# Nanobody variants against a Natrialbaceae DUF892 family protein

Target: MNIETLEDSFGFQLQHAYYVERTHVELLAEMAADAASDELAEAFATHRDETERQVERLEDVFAALGRRPRASRSRAADGLAESRRSRTADGESPPEYVDLEIGLTAERLEIRSYEGLLTLAGRLAYADDIVEPLEENLEEERTTLQRLEGLETETSITGSLETGRP

Starting nanobody: DVQLVESGGGLVQPGGSLRLSCAASGFTFRWYAMGWFRQAPGKEREFIGAILPFSGATFYAVSEKGRFTISRDNSKNTLYLQMNSLRPEDTAVYYCAASRFGEQKEDDFDYWGQGTLVTVSS

A model of the two together, with the target as the first chain:
């Protein structure tokens, strides 16, 4: 792929986003199944369902470009999955804060990725059938990030009290 | 264990039709792109087409020229290939395959069935 043009850069970043969302469907399912608190389990399961729809929207963006969908490997997404897998391979579920950290990191990376795609789409003057699906995905990622940040604050406060003074 | 099991192959006359099925188990079917391949005797395995996991959009190798239709039923974890206007050149072992990340070429597919033989002969 030639990345020296704006169109090539958009296409490559779209292929990365497609890989990331396909990878995250399974990751979120695993984290939802492993979560000890009902609130975190629901947050991961809800976002898993959103991520399935986000993949569909990305497939629609490829169709609007007249292209077949293609995934390009994201080393960042692989790293998050590998980090989690190494912790579960020790025969114990990781502490809940590990999956929360993974989710927070994933959401921040995805938000940056969708912002980049939308910037390029604006430079390319792409129509609403490309722009609107990307905006919808971005808004869902922002909403999920806010939810996970709220759970992080609650977990930190609860965890401090639980590990507090004798 | 992941399993892909093709069925519906057999002997058919030129101009006939045949519908292949691929029953999938051991993975979350709706998350995977599904594809059909075939391998004629003495030839390399070739891509027929694929169907996307979420949108359900299909795409086909140019050589098929609209004779084949791919569909899926997520409630039954089953992939289908409807083949019409069959020719002797369509004689091959037909394989279904599942892909987590790609949908365009053999290297993109993670899981494979054992195949079902289709013979088109007068």

All structures and outcomes here are computed, and none has been checked by experiment.

## Arginine 30 to tyrosine, phenylalanine 54 to methionine, arginine 100 to asparagine

In the starting template, numbered sequentially, Arg30 (CDR1) and Arg100 (CDR3) form salt bridges with target Glu52 and Glu26, respectively. Phe54 (CDR2) rests against target Glu52, Val55 and Glu56. The variant is a far poorer predicted binder and has no reliable pose. Lost charge pairing or aromatic packing may be responsible.

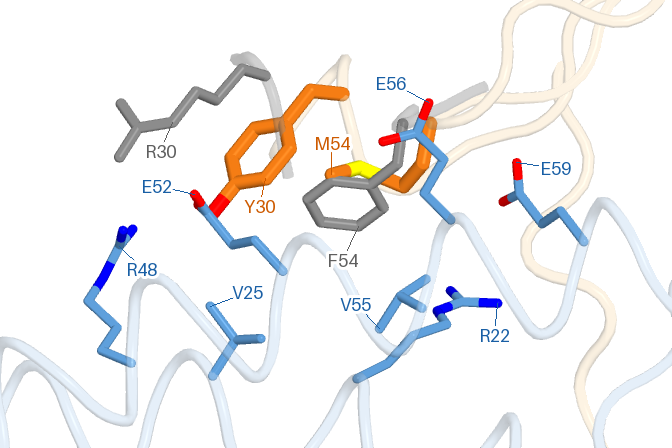
Methionine 54 and tyrosine 30 near target Glu52 and Val55, with old side chains gray, new ones orange and target residues blue. In every panel, a dashed line is a polar contact in that particular model; the description keeps to bonds found in a majority of the models.

## Tyrosine 32 to serine, serine 55 to valine, phenylalanine 101 to glutamate

Tyr32 grazes target Arg22, Ser55 hydrogen-bonds to target Glu59, and Phe101 contacts target Tyr19, Arg22 and Ala71. These changes are computed to be strongly unfavorable. The pose is uncertain, but valine's lack of a hydroxyl plausibly contributes.

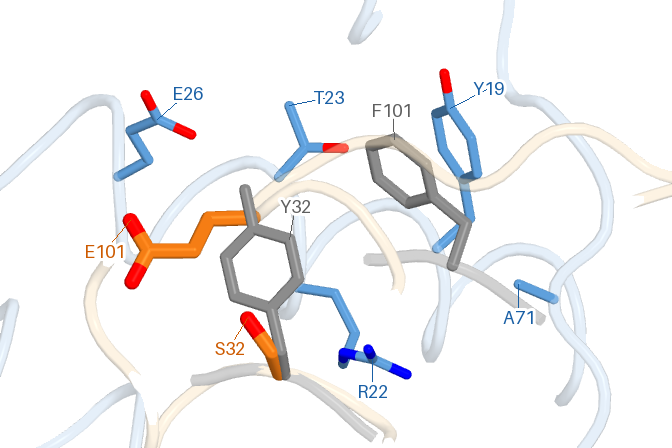
Glutamate 101 and serine 32, overlaid on the template's pose near target Tyr19 and Arg22.

## Alanine 57 to glycine, lysine 105 to aspartate

Ala57 in CDR2 makes no consistent contact, while Lys105 in CDR3 lies near target Arg70. The pair is expected to enhance affinity, and this variant becomes the template. Neither new residue touches the target steadily, so relief of repulsion between positive charges may explain the gain.

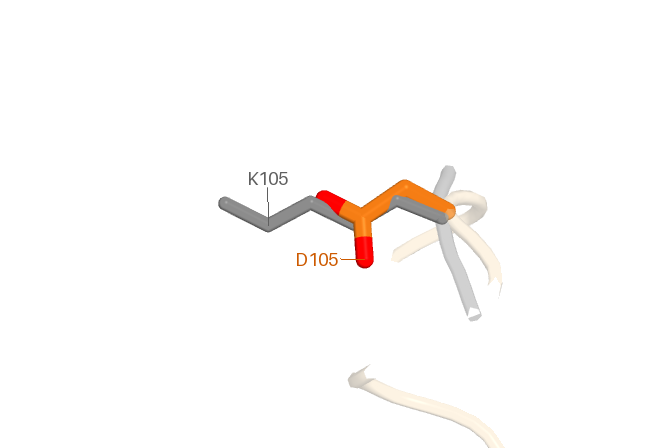
The change of lysine 105 to aspartate.

## Arginine 30 to threonine, serine 55 to glycine, glutamine 104 to isoleucine

Arg30 pairs with target Glu52, Ser55 bonds to target Glu59, and Gln104 leans on target Arg68. Predicted affinity falls sharply, with no dependable pose. Removing the salt bridge and hydroxyl may loosen the hold on both glutamates.

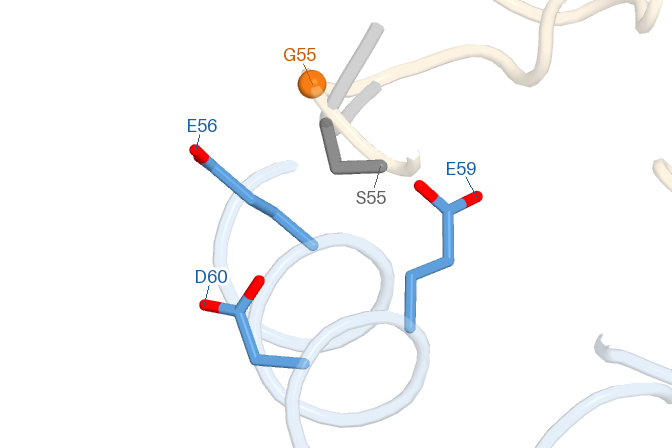
Glycine 55, overlaid on the template's pose near target Glu56, Glu59 and Asp60.

## Tryptophan 31 to tyrosine, arginine 100 to threonine, phenylalanine 101 to tyrosine

Trp31 in CDR1 covers target Val25, Glu26 and Ala29 and hydrogen-bonds to target Glu52. Arg100 engages target Arg22, Thr23 and Glu26, and Phe101 touches target Tyr19. The combination is computed to be highly unfavorable. Its contacts are uncertain, though tyrosine may be too small to replace the indole.

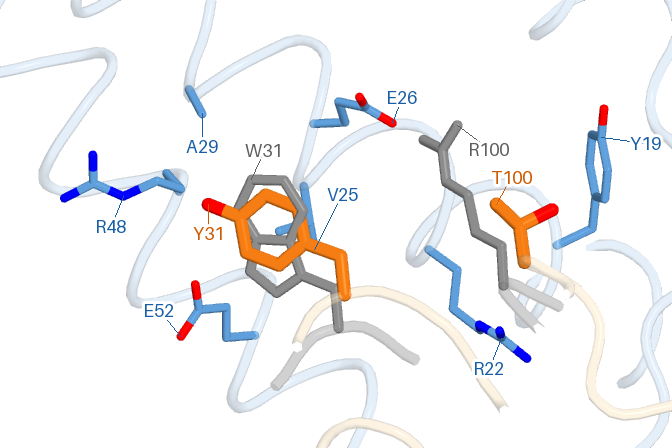
Tyrosine 31 and threonine 100 near target Arg22, Glu26 and Glu52.

## Leucine 52 to arginine, phenylalanine 54 to tyrosine, glutamate 103 to serine

Leu52 sits against target Glu59 and Pro69, and Phe54 against the helix around target Val55. Glu103 has no steady partner. The result is a much poorer predicted binder that cannot be placed reliably. Larger, more polar side chains may disrupt CDR2 packing.

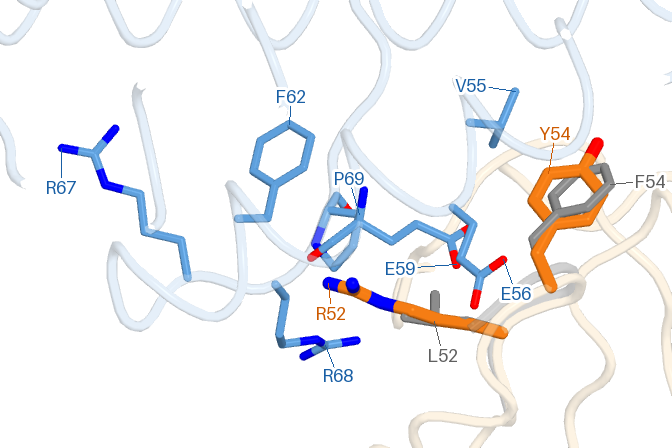
Tyrosine 54 and arginine 52, overlaid on the template's pose near target Val55, Glu59 and Pro69.

## Tryptophan 31 to leucine, proline 53 to alanine, glutamine 104 to glycine

Trp31 links the target's Val25 patch to Glu52, Pro53 brushes target Tyr18, Arg22 and Glu59, and Gln104 contacts target Arg68. The changes are expected to reduce affinity. Leu31 touches target Glu26 and makes a backbone hydrogen bond with target Arg22, while Ala53 and Gly104 make only glancing contacts. Losing tryptophan's wider reach probably outweighs a new salt bridge from Glu103 to target Arg68.

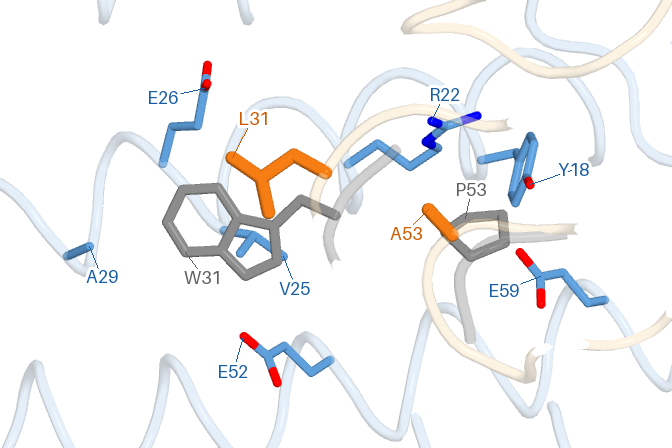
Leucine 31 and alanine 53 near target Arg22, Glu26 and Glu59.

## Proline 53 to alanine, arginine 100 to threonine, glutamate 103 to leucine

Pro53 touches the target lightly, Arg100 pairs with target Glu26, and Glu103 lacks a stable contact. This variant is a far better predicted binder and becomes the template. Thr100 lies against target Arg22, Leu103 makes a backbone hydrogen bond with target Arg68, and binder Trp31 and Phe54 gain packing. The loops may settle more closely despite the lost salt bridge, though no single change can be credited.

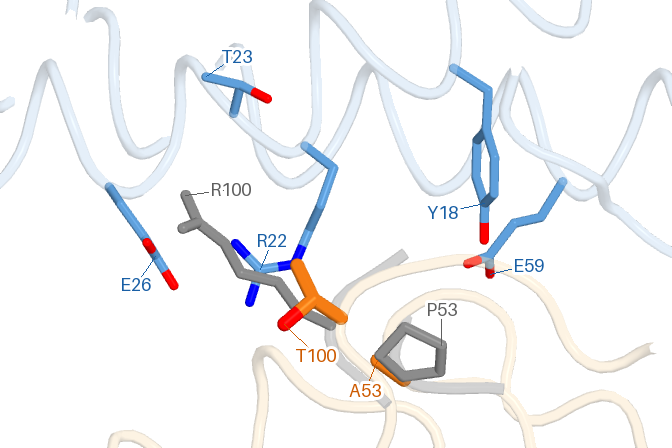
Threonine 100 and alanine 53 near target Arg22, Glu26 and Glu59.

## Tryptophan 31 to glutamine, phenylalanine 59 to tryptophan

Trp31 now engages target Arg22, Val25, Glu26, Ala29 and Glu52, while Phe59 in CDR2 meets target Arg68 and Pro69. Replacing both is computed to be very unfavorable, leaving no trustworthy pose. Glutamine probably offers too little packing surface, and the larger ring at 59 may crowd the target loop.

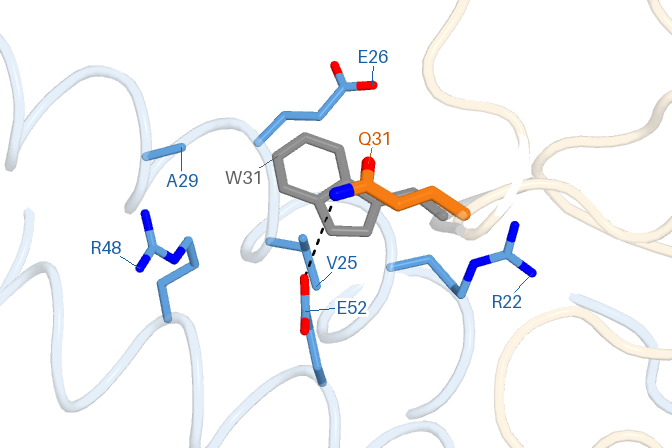
Glutamine 31 near target Val25, Glu26 and Ala29.

## Phenylalanine 101 to lysine, leucine 103 to glutamine, glutamine 104 to valine

Phe101 contacts target Tyr19, Arg22 and Ala71, Leu103 has a backbone bond with target Arg68, and Gln104 skims target Arg68 and Arg70. These changes are expected to enhance affinity and are carried forward. Lys101 and Val104 make backbone hydrogen bonds with target Arg22 and Arg68, respectively. Gln103 lies along target Arg70 and Ala71, bonding to the latter's backbone. The gain may reflect new salt bridges from Asp105 to target Arg68 and Arg70, and from Asp108 to target Arg70.

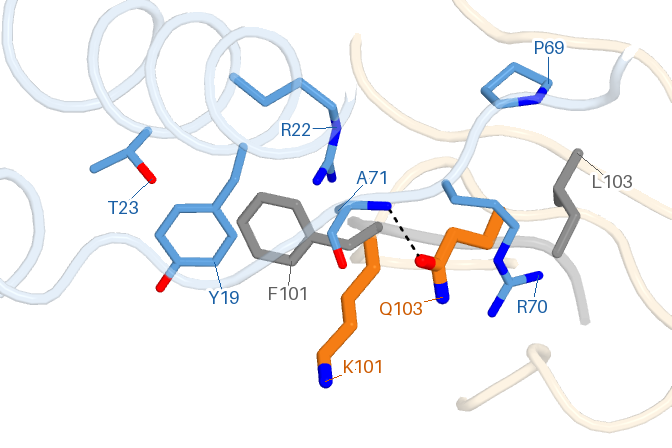
Lysine 101 and glutamine 103 near target Arg22, Arg70 and Ala71.

## Tryptophan 31 to aspartate, lysine 101 to phenylalanine, glutamine 103 to glutamate

Trp31 covers the target's Val25 patch, Lys101 bonds to target Arg22, and Gln103 contacts target Arg70 and Ala71. Computed affinity drops steeply. Phe101 regains target Tyr19 and Glu103 pairs with target Arg70. Asp31 pairs with target Arg48 but loses the packing and sits near the like charge of target Glu52, which likely dominates.

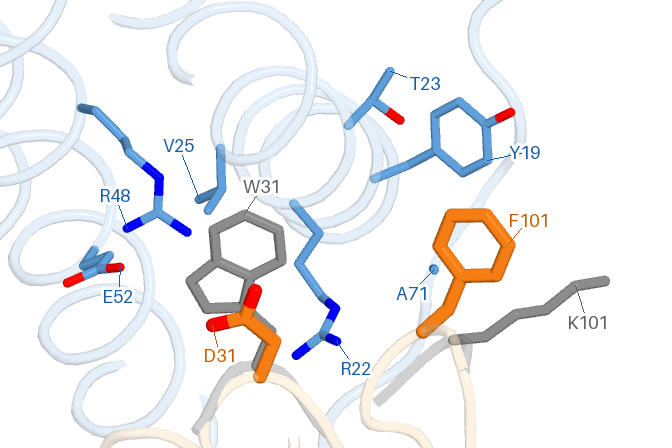
Aspartate 31 and phenylalanine 101 near target Tyr19, Arg48 and Glu52.

## Tryptophan 31 to glutamate, glutamine 103 to tyrosine, aspartate 108 to glutamate

Trp31's partners include target Glu26 and Glu52, while Gln103 and Asp108 hold target Arg70. The variant is a much poorer predicted binder. No clear pose emerges, but an acid at 31 would plausibly repel those glutamates.

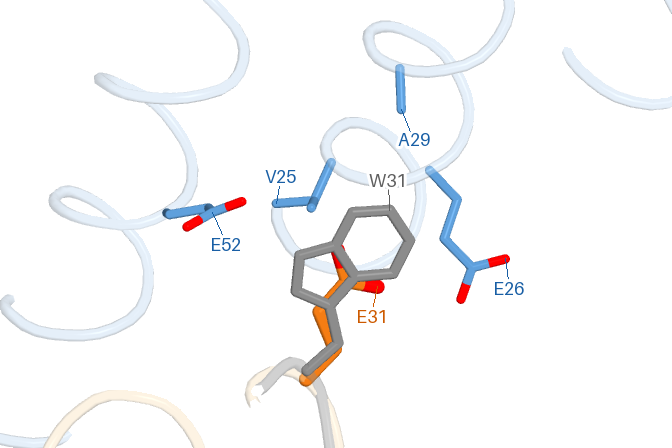
Glutamate 31, overlaid on the template's pose near target Glu26 and Glu52.

## Phenylalanine 59 to tyrosine, lysine 101 to glutamate, glycine 102 to arginine

Phe59 rests on target Arg68, while Lys101 and Gly102 make backbone hydrogen bonds with target Arg22 and Tyr18. The set is expected to reduce affinity greatly. The placement is uncertain, though arginine may not fit where glycine sits.

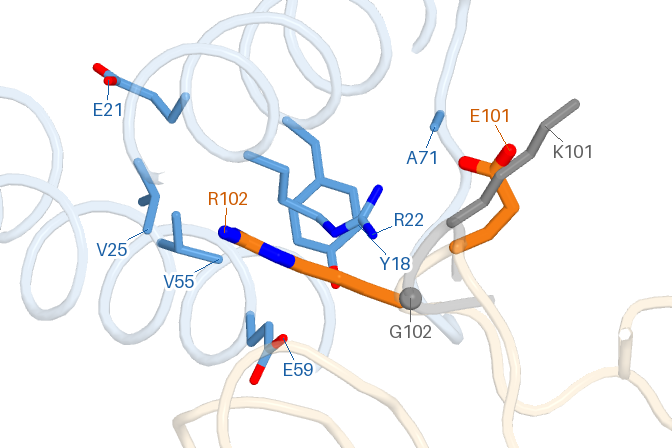
Glutamate 101 and arginine 102, overlaid on the template's pose near target Tyr18 and Arg22.

## Valine 104 to tryptophan, aspartate 105 to tyrosine

Val104 has a backbone bond with target Arg68, and Asp105 pairs with target Arg68 and Arg70. The two aromatics are computed to be strongly unfavorable and yield no credible pose. Added bulk and lost charge pairing are likely causes.

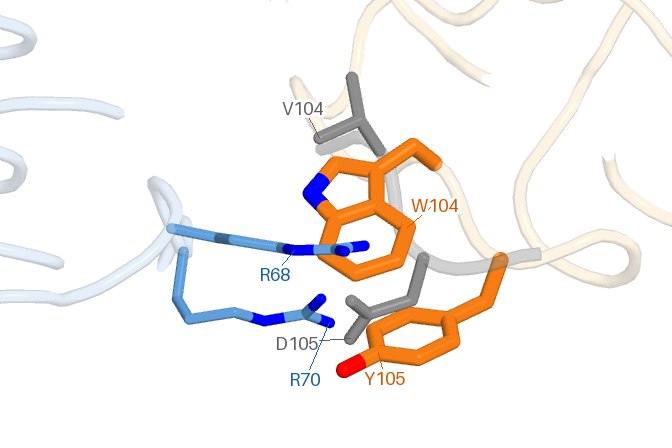
Tyrosine 105 and tryptophan 104, overlaid on the template's pose near target Arg68 and Arg70.

## Tryptophan 31 to arginine, phenylalanine 54 to valine, phenylalanine 59 to glutamate

Trp31 and Phe54 cover the helical surface around target Val25 and Val55, and Phe59 meets target Arg68. Predicted binding is far weaker, with no reliable placement. Removing all three rings probably strips away too much packing.

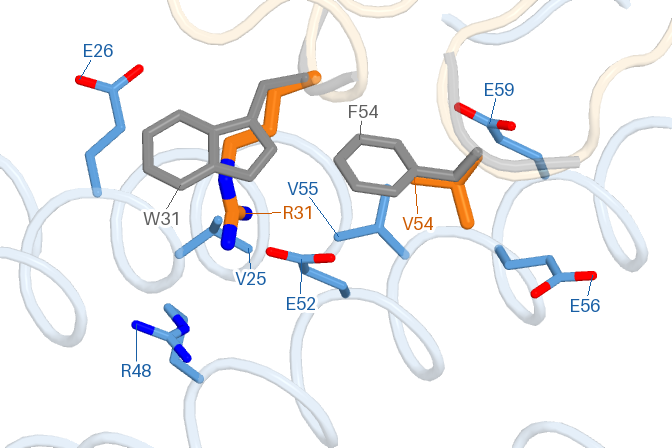
Arginine 31 and valine 54, overlaid on the template's pose near target Val25, Glu52 and Val55.

## The combined changes

The best design, a far better predicted binder than the start, carries Ala53, Gly57, Thr100, Lys101, Gln103, Val104 and Asp105.

Final nanobody: DVQLVESGGGLVQPGGSLRLSCAASGFTFRWYAMGWFRQAPGKEREFIGAILAFSGGTFYAVSEKGRFTISRDNSKNTLYLQMNSLRPEDTAVYYCAASTKGQVDEDDFDYWGQGTLVTVSS

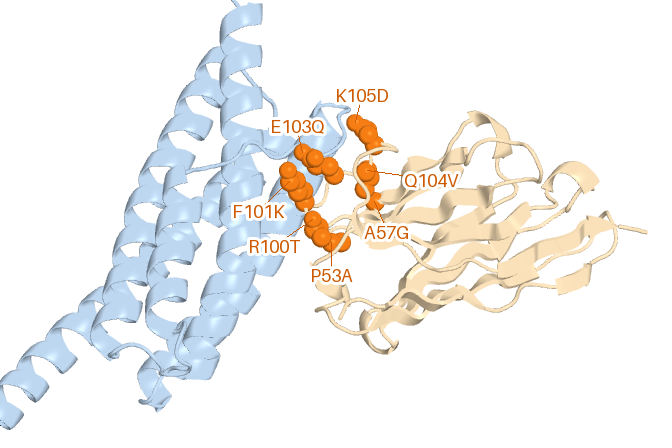
The final complex, with the target pale blue, the binder pale orange and changed side chains as orange spheres.

On the target's helices, the predictions favor aromatic packing from binder Trp31 and Phe54, supported by a hydrophobic Leu52. They also favor keeping Arg30's charge at target Glu52 and Ser55's hydroxyl at target Glu59. In CDR3, Thr100, Lys101 and a compact Gly102 supply backbone hydrogen bonds with target Arg22 and Tyr18. The target's basic Arg68–Ala71 loop suits binder aspartates at 105 and 108, alongside aromatic Phe59, polar Gln103 and small Val104.

The predictions disfavor replacing Trp31, disturbing CDR2's contact residues, placing glutamate at 101, or adding large side chains at 102, 104 and 105. Because the changes come in groups, each positional preference remains an inference.